Mutations in a minibinder against an Erythrobacteraceae integron protein

The target is a protein from Erythrobacteraceae annotated as an integron, and the chain used may be a single domain of it.

Target sequence: MARLTFLLIAAGLSLSACSGDASDRDSAGGPTARTLPEVAAQPVRIGFDGPRFDACAGYGVVTNLNPRGDNYLSVRAAPNGNAEEIDRLGPNKGVSMCQQVGNWIGVVYAEEGEEGEGIDRCGTGSPVPNVRVYEGPCKSGWVNENFVELVAG

Starting minibinder, 91 residues: GRLRILYYEEERFRIRGFNIRIEYRKRFVEVRRNGRTFWNVKITIDITISRNGRVVFRIRIPIYFVLPISLRELLRLLRRLGLDNLEYRRQ

Co-folded model of the target and the binder:
Amino acid sequence: MARLTFLLIAAGLSLSACSGDASDRDSAGGPTARTLPEVAAQPVRIGFDGPRFDACAGYGVVTNLNPRGDNYLSVRAAPNGNAEEIDRLGPNKGVSMCQQVGNWIGVVYAEEGEEGEGIDRCGTGSPVPNVRVYEGPCKSGWVNENFVELVAG
Amino acid sequence: GRLRILYYEEERFRIRGFNIRIEYRKRFVEVRRNGRTFWNVKITIDITISRNGRVVFRIRIPIYFVLPISLRELLRLLRRLGLDNLEYRRQ
Repeated sequence: MARLTFLLIAAGLSLSACSGDASDRDSAGGPTARTLPEVAAQPVRIGFDGPRFDACAGYGVVTNLNPRGDNYLSVRAAPNGNAEEIDRLGPNKGVSMCQQVGNWIGVVYAEEGEEGEGIDRCGTGSPVPNVRVYEGPCKSGWVNENFVELVAG
Repeated sequence: GRLRILYYEEERFRIRGFNIRIEYRKRFVEVRRNGRTFWNVKITIDITISRNGRVVFRIRIPIYFVLPISLRELLRLLRRLGLDNLEYRRQ
């Protein structure tokens, strides 16, 4: 019976995630790679919380984009602003937040148009046995943390 | 990087040939905003009932909420609740 004491915390209050200060002046996008990337690609890794917890610790949405400028968030091949841009995400796009390197978040996300196909299509809401490179069916890459708001753990 | 505090516990019972497994997972993810600390909390309770080696019932109960408290206050709360298998992760 003492082990069920944790349910008291589970009946705790629900508060909406707060948006931080908008940084409308910071570009979410950047120049596309021209001819040669100067920064080697770095795959996103998952599983940092061990085999008993979801492979990715957070879920967030793209936010703080400037609708009068670049209205997208660059996804980069490495956690570096000079790395090749490999994708672009629109406002409110949902992403799993899987790895942190400095101010960069390694994210995993479904392709546009596939977002409603079940709760764990990317595999990031399930455990993996150890830290490993993401090799599931979804896209992955690096985004600046200022443009992702954590909305669930 | 973000601090994550992890807790796992399980209970097992056997009642009239049924094996009941209850798993408690708690993850507290640090969020810093405007110099303030918040904790995104995910609690998952998994109940698995099996008989003769076969699962006959399984349910997952997820609970999400935010705690607008400092790390010190959170640790005090967890200690008061008797949680003793905390793991700390930072990337």

The starting binder lays its strands across a target loop carrying acidic D49 and D54, basic R52 and aromatic F53, and reaches the target's C-terminal stretch, L150 to G153. All structures and binding effects described here come from evaluating modelled interfaces, not from measurement. Each variant is compared with the parent sequence, the best design up to that point. Mutations are always in the binder.

1. R4Q, Y7H and L81V are made together. Binder R4 forms a salt bridge with target D49, Y7 grazes target F53, and L81 has no stable contact. The combination is predicted to be very harmful, and no reliable binding mode emerges. Neutral glutamine cannot keep the salt bridge, a plausible but unisolated cause.

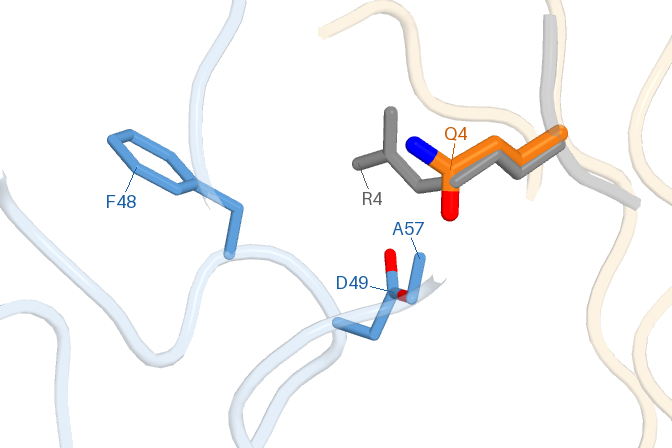
R4Q overlaid on the parent's pose near target F48, D49 and A57, with the old side chain gray, the new one orange and target residues blue. Only one of the repeated predictions is pictured each time, with dashes for its possible hydrogen bonds; a bond that most other predictions lack is treated as absent in the text.

2. R2K, E9D and E11L alter a loop arginine that brushes target M97 and Q100, and two first-strand glutamates without lasting contacts. This variant is predicted to be harmful. The binder shifts and its K2 pairs with target E145, while D9 and L11 remain unengaged. These contacts do not explain the decline.

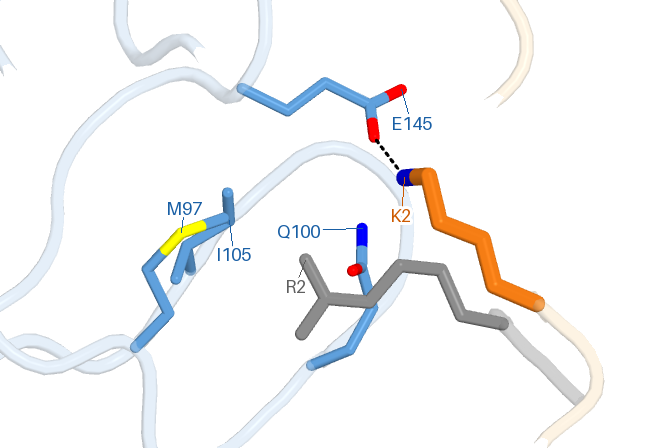
R2K with target M97, Q100, I105 and E145.

3. Y7F, R25M and F65A come next. Binder R25 hydrogen-bonds to the backbone of target R52 and rests against target F53, which Y7 grazes; F65 has no stable contact. The predicted effect is harmful. M25 keeps the packing, but methionine cannot donate that hydrogen bond, which may matter. The binder also moves, and its Y64 leaves target A152.

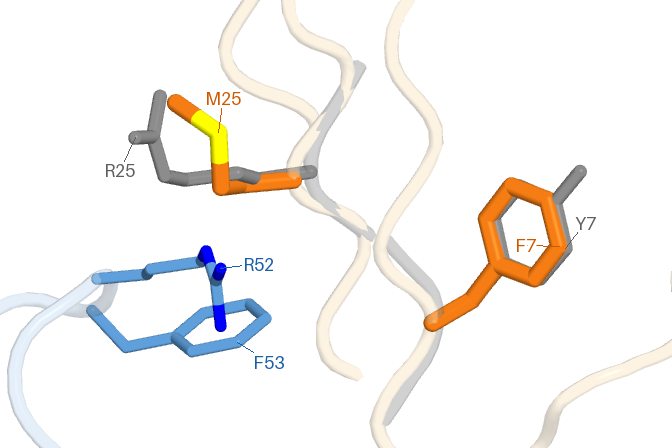
R25M and Y7F near target R52 and F53, with the parent overlaid on the new pose.

4. L6Y and P68D replace a first-strand leucine lying against target D49 and F53, and a loop proline with no steady partner. The pair is predicted to be very harmful, leaving the binder without a credible placement. Tyrosine may be too bulky for the leucine's space, although losing the proline could also disturb the fold.

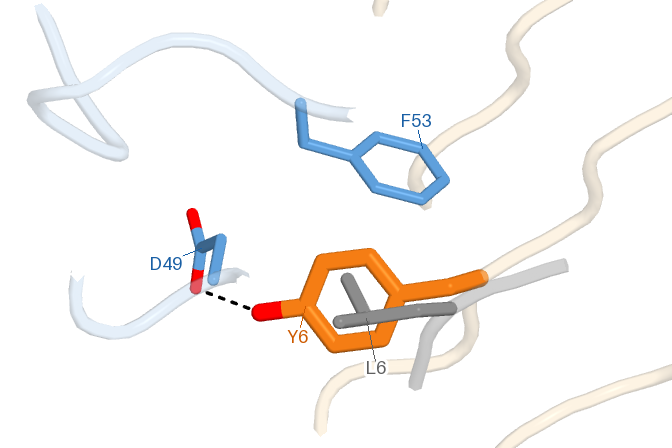
L6Y with target D49 and F53.

5. R4K and F65M change the arginine paired with target D49 and an unengaged fourth-strand phenylalanine. Together they are predicted to be harmful. Binder K4 retains the salt bridge, but the pose changes and, despite some new contacts, binder R27 loses its bridge to target D54. Charge alone may not reproduce arginine's geometry, though F65M could equally be responsible.

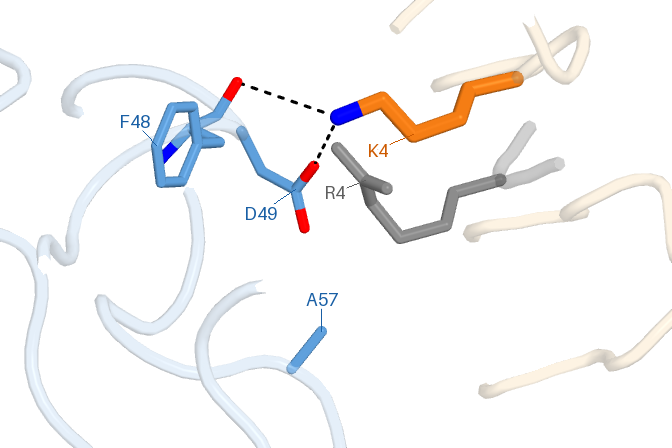
R4K with target F48, D49 and A57.

6. R27A is combined with L81K, at an unengaged helix position. Binder R27, on the second strand, bridges target D49 and D54, hydrogen-bonds to the latter's backbone and lies against target F53 and A57. The prediction is strongly harmful, with no dependable pose. Alanine probably removes a central anchor, while lysine may unsettle the helix packing.

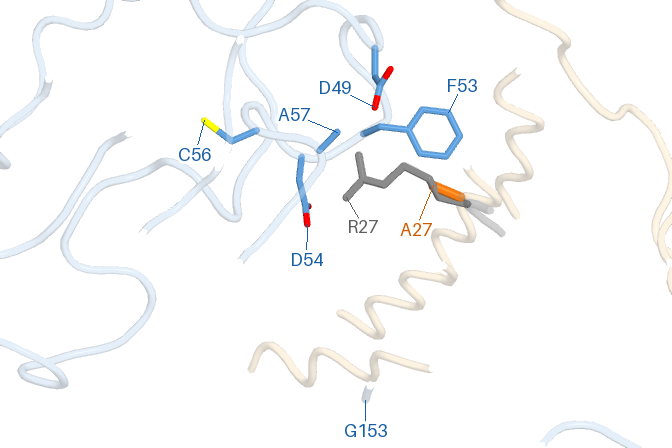
R27A with target D49, F53, D54, C56, A57 and G153.

7. R27H changes the same acid-pairing arginine, and I63W enlarges a fourth-strand residue without stable contacts. This too is predicted to be very harmful, and the complex cannot be modelled with confidence. Histidine is shorter and mostly neutral, so it probably serves the aspartates poorly; the tryptophan may contribute.

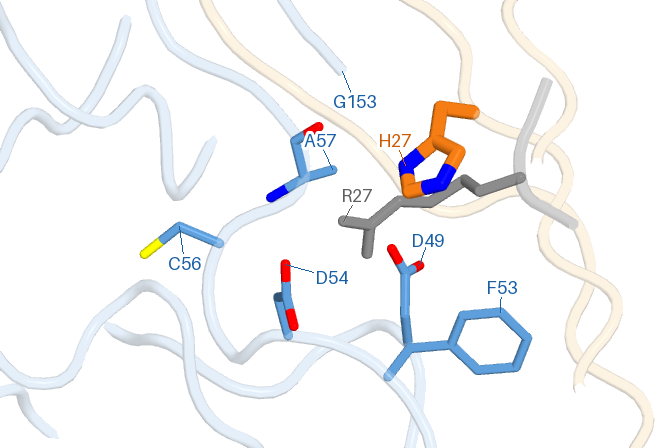
R27H overlaid on the parent's pose near target D49, F53, D54 and A57.

8. Y24W, on the second strand, and N34H, in a loop, replace residues with no lasting target contact. They are predicted to be harmless but bring no clear gain, so the parent sequence stays. Neither new side chain engages the target, which fits that result, although binder R2 now pairs with target E145 and binder V31 meets target L150.

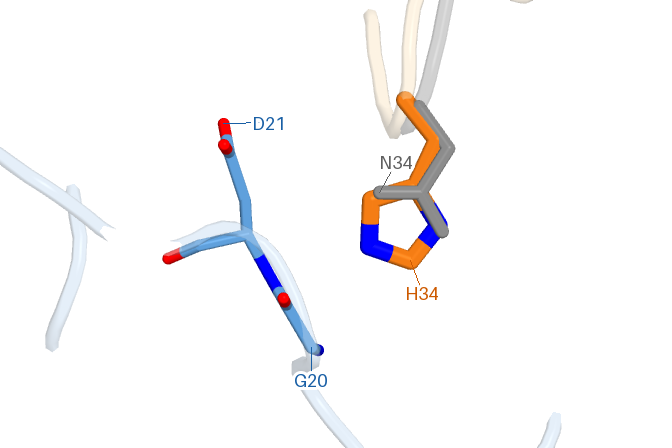
N34H with target G20 and D21.

9. K26L and K42R replace two lysines: binder K26 skims target F53, while K42 bridges target D54 and lies against target G153. The outcome is predicted to be harmful. Binder L26 reaches target L7 and R42 keeps the bridge, but binder R27 loses its own bridge to D54. The larger arginine may compete for that carboxylate.

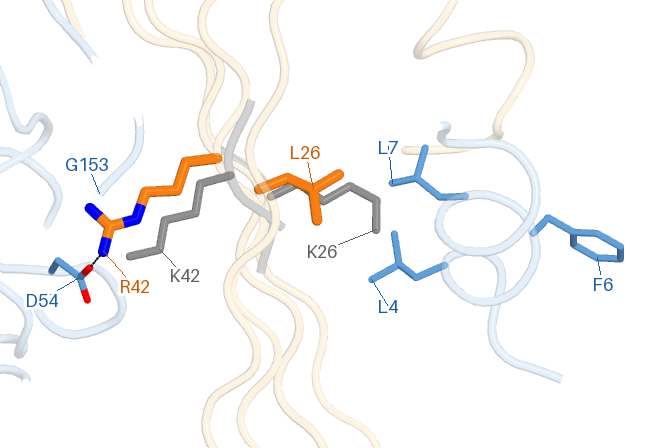
K42R and K26L with target L4, F6, L7, D54 and G153.

10. L6K, E11Q and L83K are introduced together. Only binder L6 has steady contacts, with target D49 and F53. The set is predicted to be very harmful, and no trustworthy pose results. Although lysine might pair with the aspartate, it probably covers the phenylalanine less well than leucine; the other mutations remain possible causes.

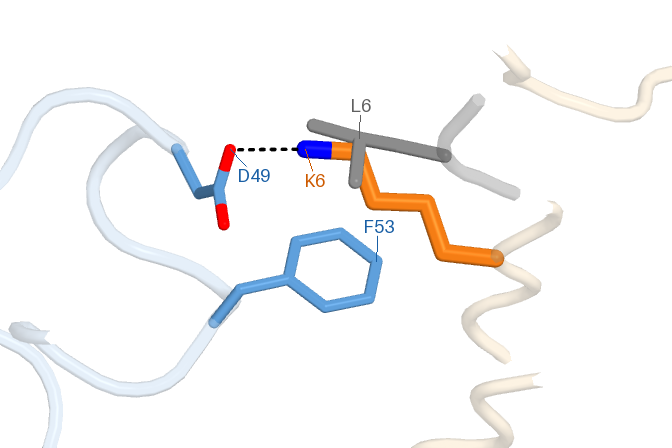
L6K with target D49 and F53.

11. F38Y, P62I and L83F alter the third strand, fourth strand and a loop, none at a steady contact. This variant is predicted to be helpful and becomes the parent sequence. Binder I62 meets target I119, F83 grazes target L4, and Y38 stays unengaged. As the pose shifts, binder R60 gains a salt bridge to target D120, while R27 gives up target D49. Added hydrophobic contact and the new pairing may explain the gain, but no single mutation can be credited.

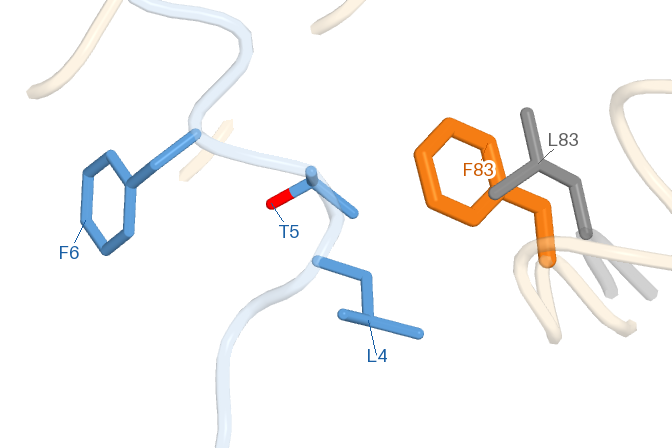
L83F with target L4, T5 and F6.

12. K26F and V66I replace strand residues that have no stable contacts in this parent. Their predicted effect is helpful, and both are carried forward. The binder moves again, placing its F26 against F6 of the target's N-terminal helix, while I66 brushes target S16. Aromatic packing is a likely benefit; the earlier leucine at position 26 came with K42R on another parent, so it offers no clean comparison.

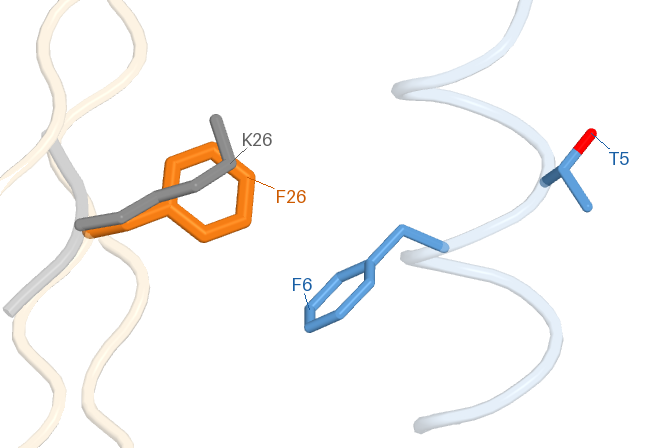
K26F with target T5 and F6.

13. L6R, E30Q and Y64E follow. Binder L6 lies against target D49 and F53, E30 is unengaged, and Y64 covers target A152 and G153, hydrogen-bonding to the latter's backbone. The trio is predicted to be very harmful, with no reliable docked arrangement. Both packing residues become charged, and glutamate may be repelled by the target's terminal carboxylate.

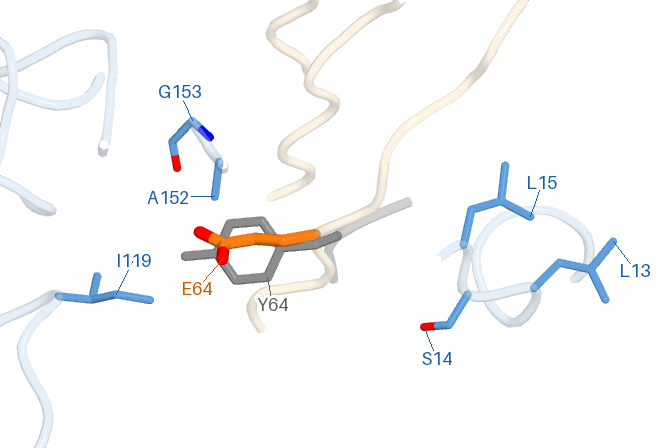
Y64E with target L13, S14, L15, I119, A152 and G153.

14. R2Q, R27K and I45F each alter a contact. Binder R2 touches target L150, R27 bridges target D54 and both packs against and hydrogen-bonds to target A57, and I45 touches target L7. A very harmful effect is predicted. Binder Q2 keeps its contact and K27 retains the bridge and backbone bonding, but F45 disengages. In the shifted pose, binder Y64 stops packing on target G153 and E87 on target F53. Lost packing may matter, so lysine cannot be blamed alone.

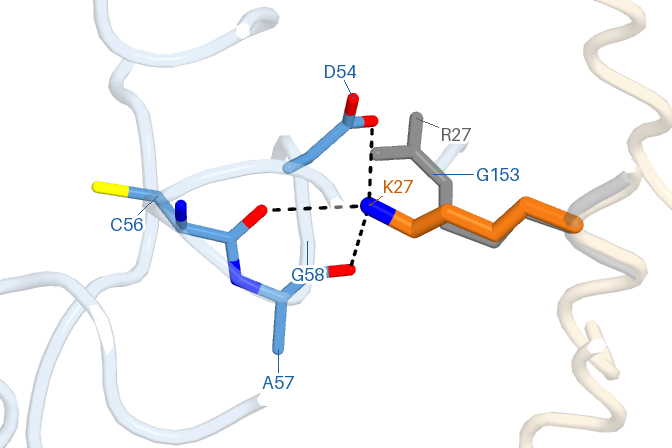
R27K near target D54, C56, A57, G58 and G153, with the parent overlaid on the new pose.

15. N19D and N40L replace an unengaged second-strand asparagine and a third-strand asparagine touching target A152. The pair is predicted to be helpful and enters the parent sequence. Binder L40 spreads across target L150, V151 and A152, while D19 remains unengaged. Binder R27 gains a backbone hydrogen bond to target G153, although R33 loses its bridge to target E149. Leucine's fit to this nonpolar strand is the likelier explanation, though it is not tested alone.

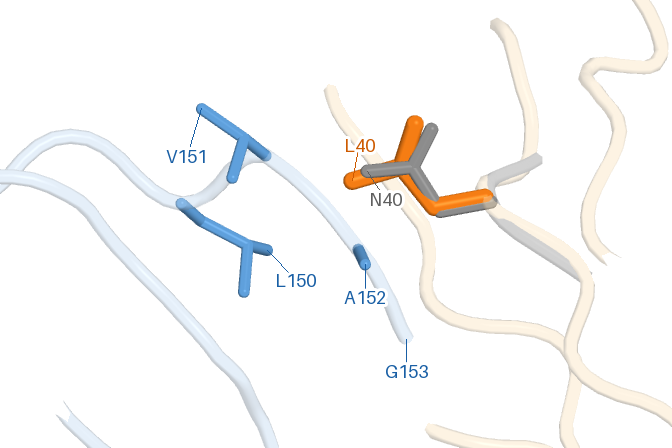
N40L with target L150, V151, A152 and G153.

16. R60N and E87G replace charged strand residues. Binder R60 bridges target D120 and hydrogen-bonds to target S126 and the backbone of target G125; binder E87 bridges target R52 and lies against target F53. The mutations are predicted to be very harmful. Neither replacement keeps a steady contact and the binder shifts, probably because anchors on separate target loops disappear together.

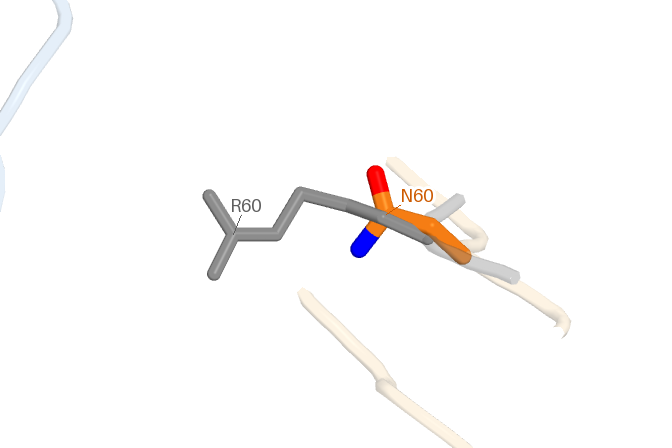
R60N with the parent overlaid on the new pose, where no target residue is near enough to draw.

The best design is variant 15, which carries N19D, K26F, F38Y, N40L, P62I, V66I and L83F. Its interface is modelled confidently and is predicted to be far better than the starting one.

Final sequence: GRLRILYYEEERFRIRGFDIRIEYRFRFVEVRRNGRTYWLVKITIDITISRNGRVVFRIRIIIYFILPISLRELLRLLRRLGFDNLEYRRQ

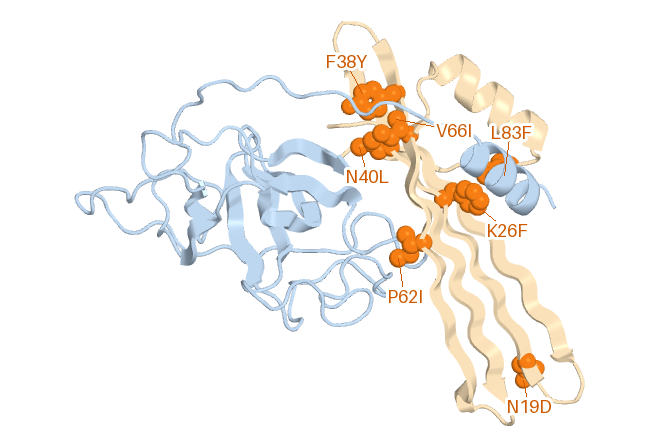
The final complex, with the target pale blue, the binder pale orange and side chains changed from the start as orange spheres.

The predictions favor complementary charges on the target's loops: binder R4 and R89 at target D49, R27 and K42 at target D54, R60 at target D120, and E87 at target R52. Binder L6 and Y8 cover target F53, while R25 hydrogen-bonds to the backbone of target R52.

They also favor nonpolar side chains elsewhere. Binder L40 and Y64 lie on the target's C-terminal strand, and binder F26, F28, I43, F65, L78, L81 and F83 gather around target F6. Binder E9 and E11, initially unengaged, pair with target R3 on that same helix.

Because every variant combines mutations, the cautions are inferences. The predictions argue against charged or bulkier residues at binder position 6, an acid at 64, and removing the charges at 4, 27, 60 and 87. Even lysine-arginine exchanges at 4, 27 and 42 appear only in variants predicted to be harmful, so this target seems to want the right side-chain shape as well as the right charge.